The target is a bacterial thioredoxin domain-containing protein.

Target sequence: MAGRWAWTVAAALAFAVATPAQAAKEPVIDAPAPPFELTLIDGSKVSLADLKGQVVVLNFWATWCVPCRKELPTLDAYYAAQQKHGLKIFAITTEDSVPIGRLKKLFAVMKMPSARRIKGAYGPLTGVPTNFVIDRAGVLRYAKSGAFDLDALNALLVPLLREKAPE

Starting minibinder: MIDEKIEDIIFKIIKKEFKEFKKKFGFIIDDEDELKKTFKNYIFIKLVLSLLENFPDSIIEKYLKRVKKILKKLFS

In silico complex, binder last:
Amino acid sequence: MAGRWAWTVAAALAFAVATPAQAAKEPVIDAPAPPFELTLIDGSKVSLADLKGQVVVLNFWATWCVPCRKELPTLDAYYAAQQKHGLKIFAITTEDSVPIGRLKKLFAVMKMPSARRIKGAYGPLTGVPTNFVIDRAGVLRYAKSGAFDLDALNALLVPLLREKAPE
Amino acid sequence: MIDEKIEDIIFKIIKKEFKEFKKKFGFIIDDEDELKKTFKNYIFIKLVLSLLENFPDSIIEKYLKRVKKILKKLFS
């Protein structure tokens, strides 16, 4: 693994070299969301650029996580109701969940798409569930651990869904 | 019979769940058929996730079939 954070600050002064190891940034609320690439359960790829004009939720969850298991049915029901208005929700399982083969029944029932992997600056997570919400313009509006209930989903997503997609 | 008593208990639980679901989601899902379809998926997700850690897939499938029958009765 190249360049852990803690060691890039102690560069010797032999001659100046850019230290890009700390260039990766945490997600920042009200700023452009970090680019990402999802690998969906079927192997297909989806990028943030592919989702321009949509309200995007990235939901990180694990099979052992009790609040996640309570949240997922609510998220899927909300997706089913709101996808026609430009909502996309991706349920991203952590690697310490049960094997993907044990989740086939779940994936068959859920309407929202599932991903097994994300490339992008969306880790490390402080816990699960963690949700990121990106508006139609690609701006990060929410980045927080903790489960959604329906009231929180409405308060956060309805205003974003009412905004027009940028040209 | 024991199966009938257990099925009646599960029916009452699911009926209560649907009442609460309709109260919460009826605001954003105004089509009754869509509400029922969404509730079916909602209950199946809850069931799979609740059984996943402790039961093999064959048992989960058995319970999904049982709940499917109960939902058919509830919405008939």

All structures and outcomes described here are computed predictions, not experimental measurements.

## Step 1: T38D

The starting design serves as the first reference. Its T38, in helix 2, rests against target A77. The T38D variant shows poorer predicted binding. The aspartate only grazes target A80 and K111, and its charge probably suits the nonpolar alanine less well than threonine does.

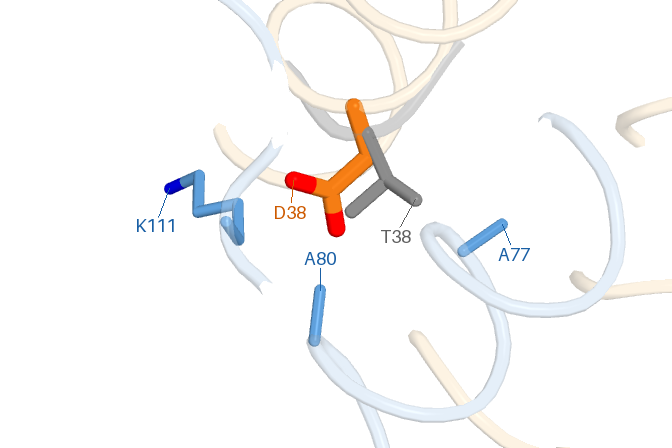
T38D with target A77, A80 and K111; close-ups show the old side chain gray, the new one orange and target residues blue. Each close-up shows one of several predicted models, with close polar atoms joined by dashes; the discussion ignores those that don't recur across predictions.

## Step 2: I45W

Binder I45, in helix 2, contacts target P73, D76, L106 and M110. Predicted affinity after I45W is greatly reduced. No reliable complex emerges, suggesting that the indole is too bulky for this largely hydrophobic site.

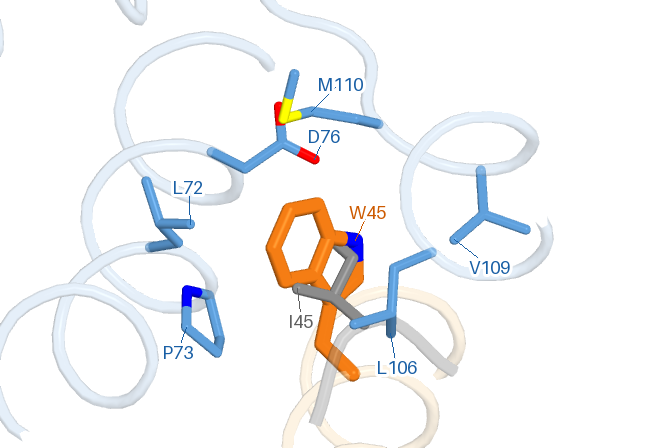
I45W with target L72, P73, D76, L106, V109 and M110.

## Step 3: Y42A

Binder Y42, in helix 2, lies against target P73. The computed affinity of Y42A comes out about even with the reference, which is retained. Alanine scarcely reaches P73, so the ring appears dispensable.

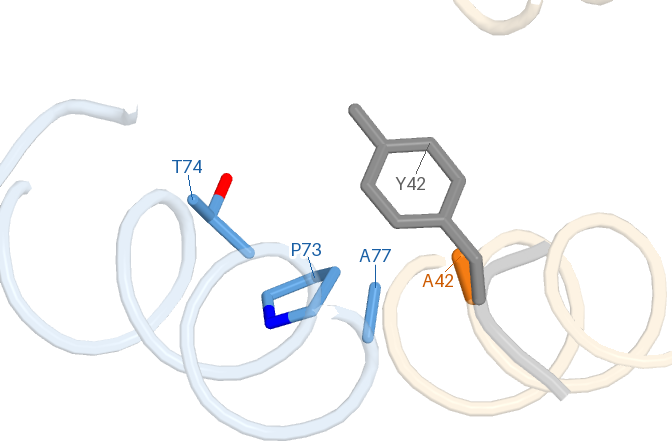
Y42A with target P73, T74 and A77.

## Step 4: K37E

Binder K37, in helix 2, sits near another positive charge, target K111. With K37E installed, the design is predicted to be an inferior binder. Glutamate might attract K111, but it forms no lasting target contact. The contacts do not explain the loss.

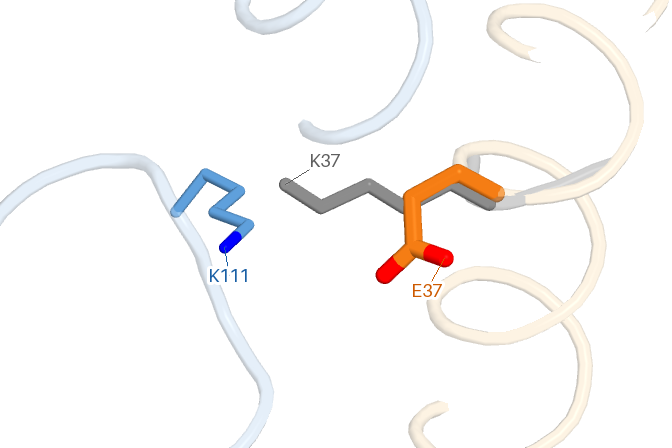
K37E with target K111.

## Step 5: Y42S

Y42S puts a small polar residue in place of the binder ring that meets target P73. This tends to leave modelled binding alone, and the reference stands. Serine brushes P73, while binder V48 gains contact with target K105. Again, the ring seems unnecessary.

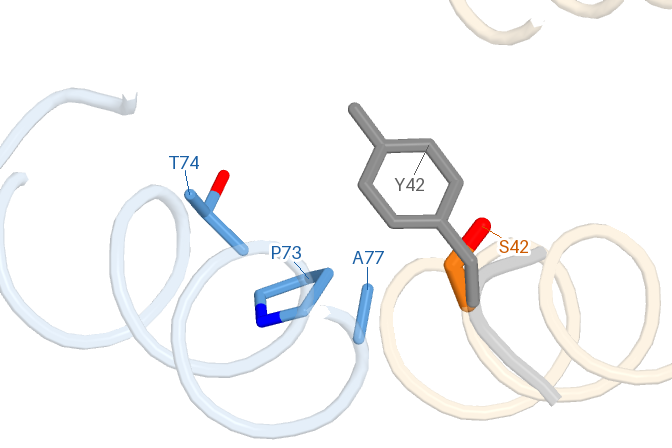
Y42S with target P73, T74 and A77.

## Step 6: L52V

Binder L52 ends helix 2, touching target T63, V98, R102 and L103, with a backbone hydrogen bond to R102. The L52V variant shows better predicted binding and becomes the reference. Valine keeps all these contacts except V98, and binder L49 gains a backbone hydrogen bond to target R69. The shorter side chain may let the helix settle more comfortably.

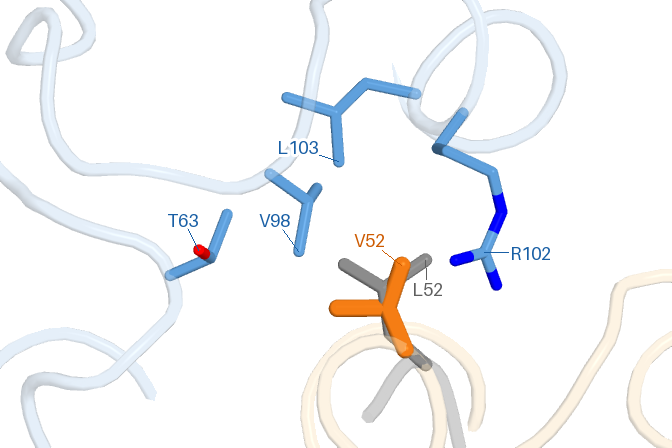
L52V with target T63, V98, R102 and L103.

## Step 7: E53M

Binder loop residue E53 lies against target T63 and W64, hydrogen bonding to T63 and the W64 backbone. Computed affinity after E53M is sharply reduced. Methionine touches both residues and target V98, but both hydrogen bonds disappear, as does the one from binder L49 to target R69. Extra packing apparently cannot replace them.

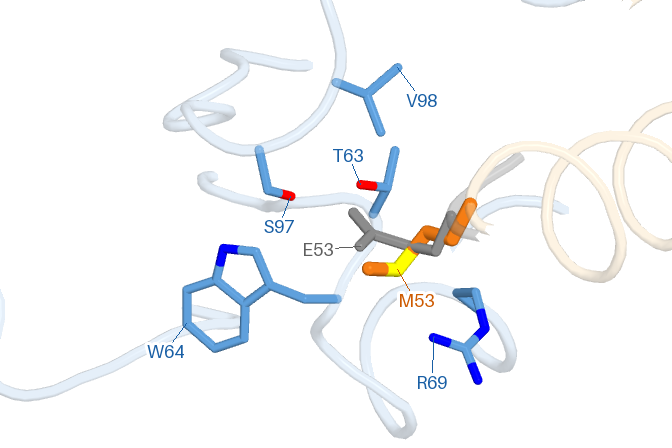
E53M with target T63, W64, R69, S97 and V98.

## Step 8: F21L+K24W+D57Q

In binder helix 1, F21 contacts target A77 and K24 grazes target L150; in helix 3, D57 forms a salt bridge with target R102. The variant's predicted affinity comes out far behind the reference. W24 meets target L150 and D151, but L21 disengages and Q57 hardly reaches R102. Binder F25, I28 and V52 each lose a contact. The lost bridge and looser packing may both matter, but the replacements cannot be separated.

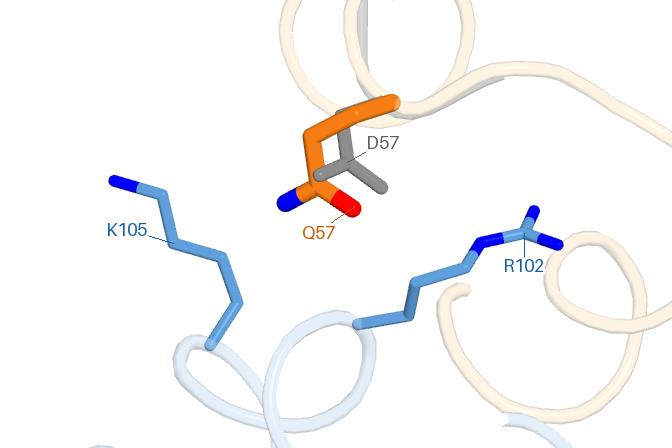
D57Q with target R102 and K105.

## Step 9: V52M+E53Y+P56E

Binder V52 contacts target T63, R102 and L103, binder E53 bonds to target T63 and W64, and binder loop residue P56 skims R102. With these replacements, the design is predicted to be a roughly equivalent binder and is not adopted. M52 keeps its backbone bond to R102 without packing against it, and E56 has no stable partner. Y53 still hydrogen bonds to T63 and the W64 backbone, which may explain why it is tolerated here.

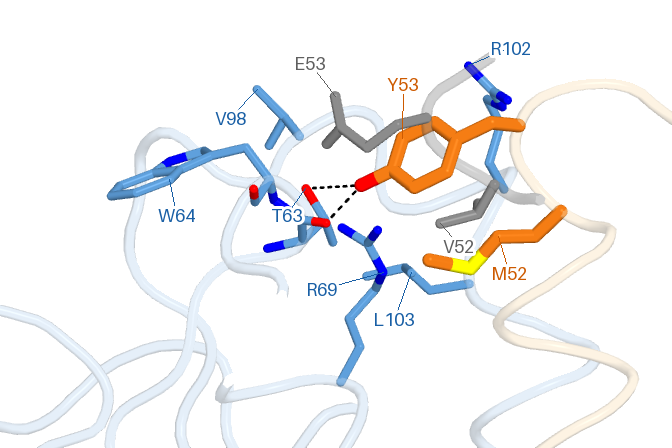
E53Y+V52M with target T63, W64, R69, V98, R102 and L103.

## Step 10: I28L+N41R+L64M

Binder I28 (helix 1) contacts target Y78 and A81. Binder N41 (helix 2) only brushes target D76, V109 and K111, as binder L64 (helix 3) does target K105. The combination tends to improve predicted binding and becomes the reference. R41 forms a salt bridge with D76 and lies against V109 and K111, despite the latter's positive charge. M64 packs against K105, while L28 keeps only Y78. The added contacts plausibly help, though no single replacement can be credited.

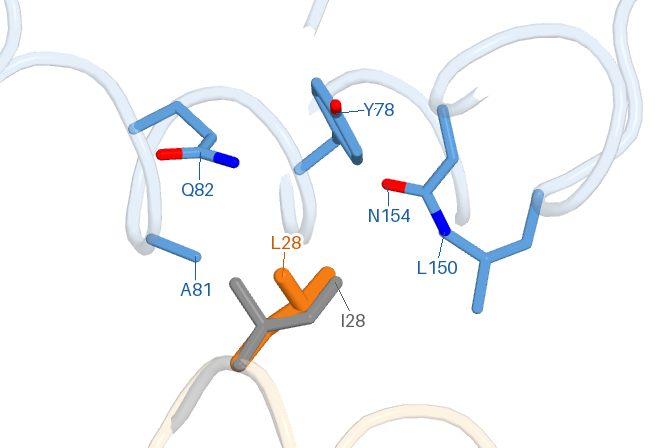
I28L with target Y78, A81, Q82, L150 and N154.

## Step 11: V52Y+F55D+D57W

All three binder positions engage target R102: V52 and loop residue F55 through backbone hydrogen bonds, D57 through its salt bridge. The variant shows far poorer modelled binding. The binder docks differently, with Y52 disengaged, D55 paired with target R162, and W57 against target N154 and V158. Added bulk and rearranged charge around R102 probably undermine the original fit.

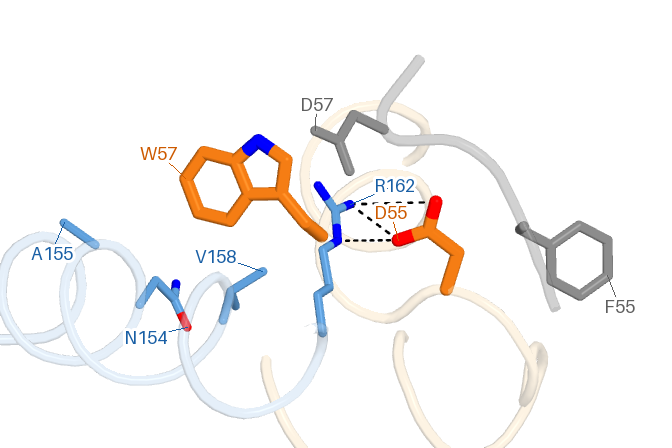
D57W+F55D with target N154, A155, V158 and R162, the reference binder overlaid on the variant's pose.

## Step 12: K24E+D31N+F55Q

Binder K24 grazes target L150, binder loop residue D31 has no persistent contact, and binder F55 bonds through its backbone to target R102. Predicted affinity after these replacements is essentially unchanged, and the reference stays. The contacts are also unchanged, presumably because two positions are peripheral and the third uses its main chain.

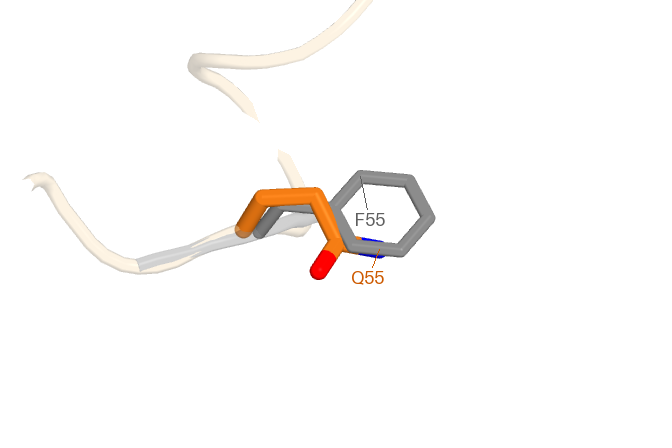
F55Q, with no target residue near enough to draw.

## Step 13: I29R+L49E+F55S

Binder loop residues I29 and F55 meet target A81 and R102, respectively, while L49 in helix 2 nestles among target W61, R69, L72 and L106. The variant's computed affinity falls far behind the reference. The binder cannot be placed reliably. Burying a charge at position 49 is a likely cause, although it is not tested alone.

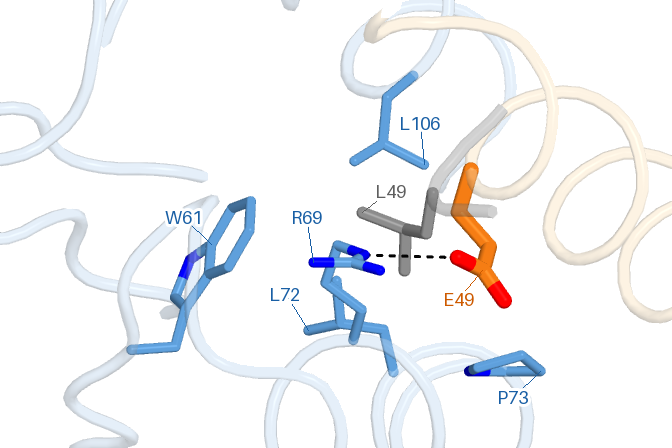
L49E with target W61, R69, L72, P73 and L106.

## Step 14: K46L+V52E+D57E

Binder K46 (helix 2) touches target P73, binder V52 meets target T63, R102 and L103, and binder D57 pairs with R102. With these replacements, the design is expected to be an inferior binder. L46 keeps P73, E52 only skims R102 and L103, and E57 bridges to target K105 instead. Binder I45 loses some packing, and binder E53 its bond to T63. Charge at position 52 may loosen this region.

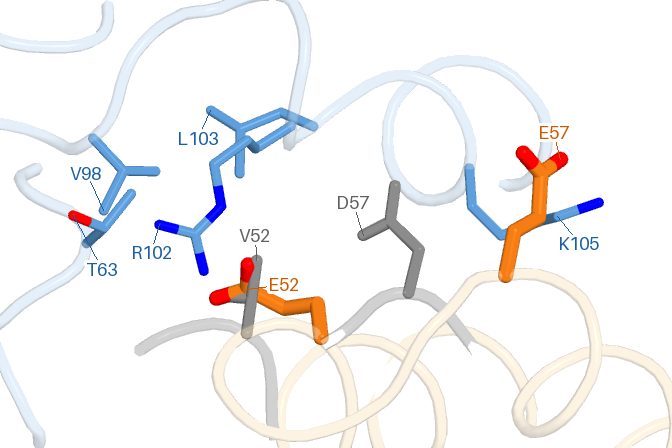
V52E+D57E with target T63, V98, R102, L103 and K105.

## Step 15: I29F+Y42F+F55M

Binder I29, Y42 and F55 contact target A81, P73 and R102, respectively. The combination tends to leave predicted binding alone and is not carried forward. All three contacts persist, while binder F27 reaches target L150 and binder L28 reaches A81. These positions seem to accept other hydrophobic residues.

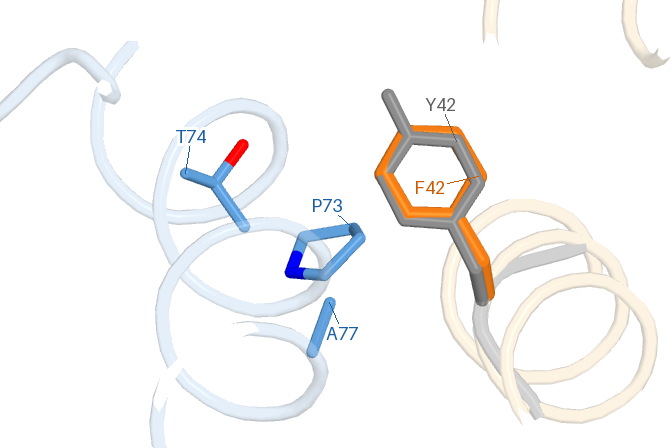
Y42F with target P73, T74 and A77.

## Step 16: I60R

Binder I60, in helix 3, makes only glancing contact with target R102 and K105. The I60R variant shows much poorer predicted binding. No dependable docking arrangement is found. Arginine may be repelled by these positive residues or disturb the binder's own fold.

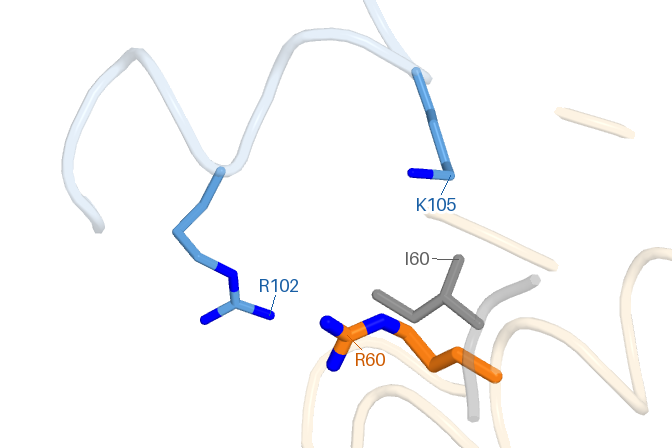
I60R overlaid on the reference pose, with target R102 and K105.

## Step 17: M64Q

Binder M64 lies against target K105. Modelled affinity after M64Q is reduced. Glutamine, similar in length but polar, hardly touches K105, suggesting that hydrophobic contact with the lysine's carbon chain is useful.

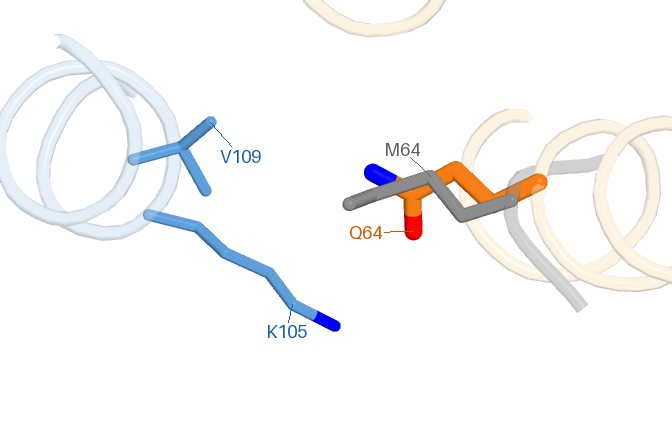
M64Q with target K105 and V109.

## Step 18: R41Y+Y42Q+E53L

Binder R41 pairs with target D76, binder Y42 touches target P73, and binder E53 bonds to target T63 and W64. The variant's predicted affinity comes out behind the reference. Y41 hydrogen bonds to D76 and the backbone of target V109 and K111, Q42 bonds to target T74, and binder K24 bridges to target D151. These gains may not offset losing the D76 salt bridge, some packing by binder F21 and I45, and the side-chain hydrogen bonds that L53 cannot make.

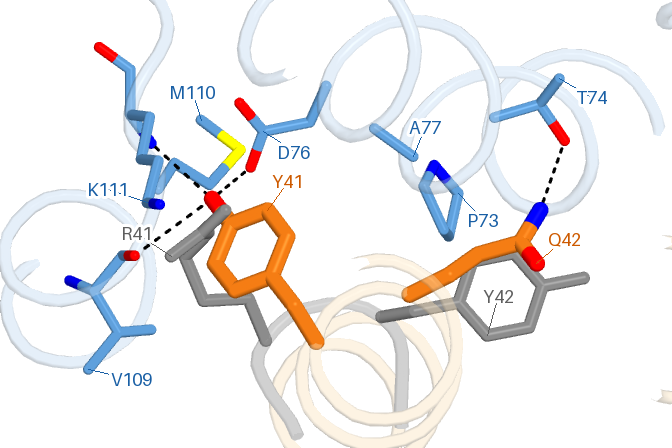
R41Y+Y42Q with target P73, T74, D76, A77, V109, M110 and K111.

## Final design

The best design carries I28L+N41R+L52V+L64M and is predicted to bind better than the start.

Final sequence: MIDEKIEDIIFKIIKKEFKEFKKKFGFLIDDEDELKKTFKRYIFIKLVLSLVENFPDSIIEKYMKRVKKILKKLFS

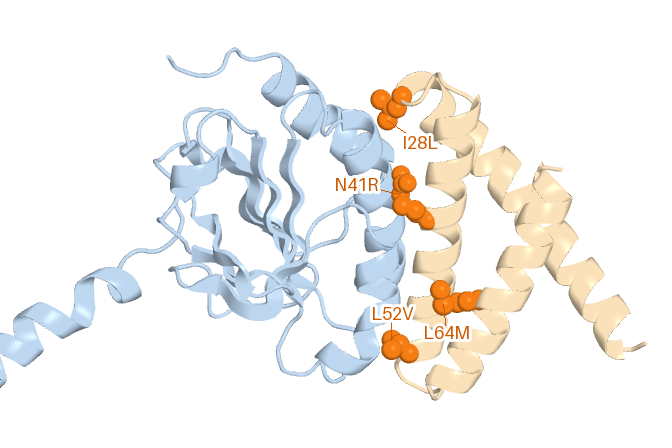
The final complex, target pale blue and binder pale orange, with side chains that differ from the start as orange spheres.

## What the target wants

The predictions favor a hydrophobic face on binder helix 2, with I45 and L49 against the target patch around L72 and L106, and a compact valine at 52. Binder F21, F25 and L28 extend the packing toward target A77, Y78 and L150.

Around this core, they favor a hydrogen-bonding side chain at binder 53 for target T63 and W64, and methionine over glutamine at binder 64. Salt bridges from binder R41 to target D76 and binder D57 to target R102 also appear useful, though that evidence comes from combined replacements. Binder positions 42 and 55 tolerate varied side chains.

The predictions disfavor tryptophan at binder 45, arginine at 60 and the acidic replacements tried at 37 and 38, as well as combinations that put a negative charge at 49 or 52 or crowd target R102 with large aromatics.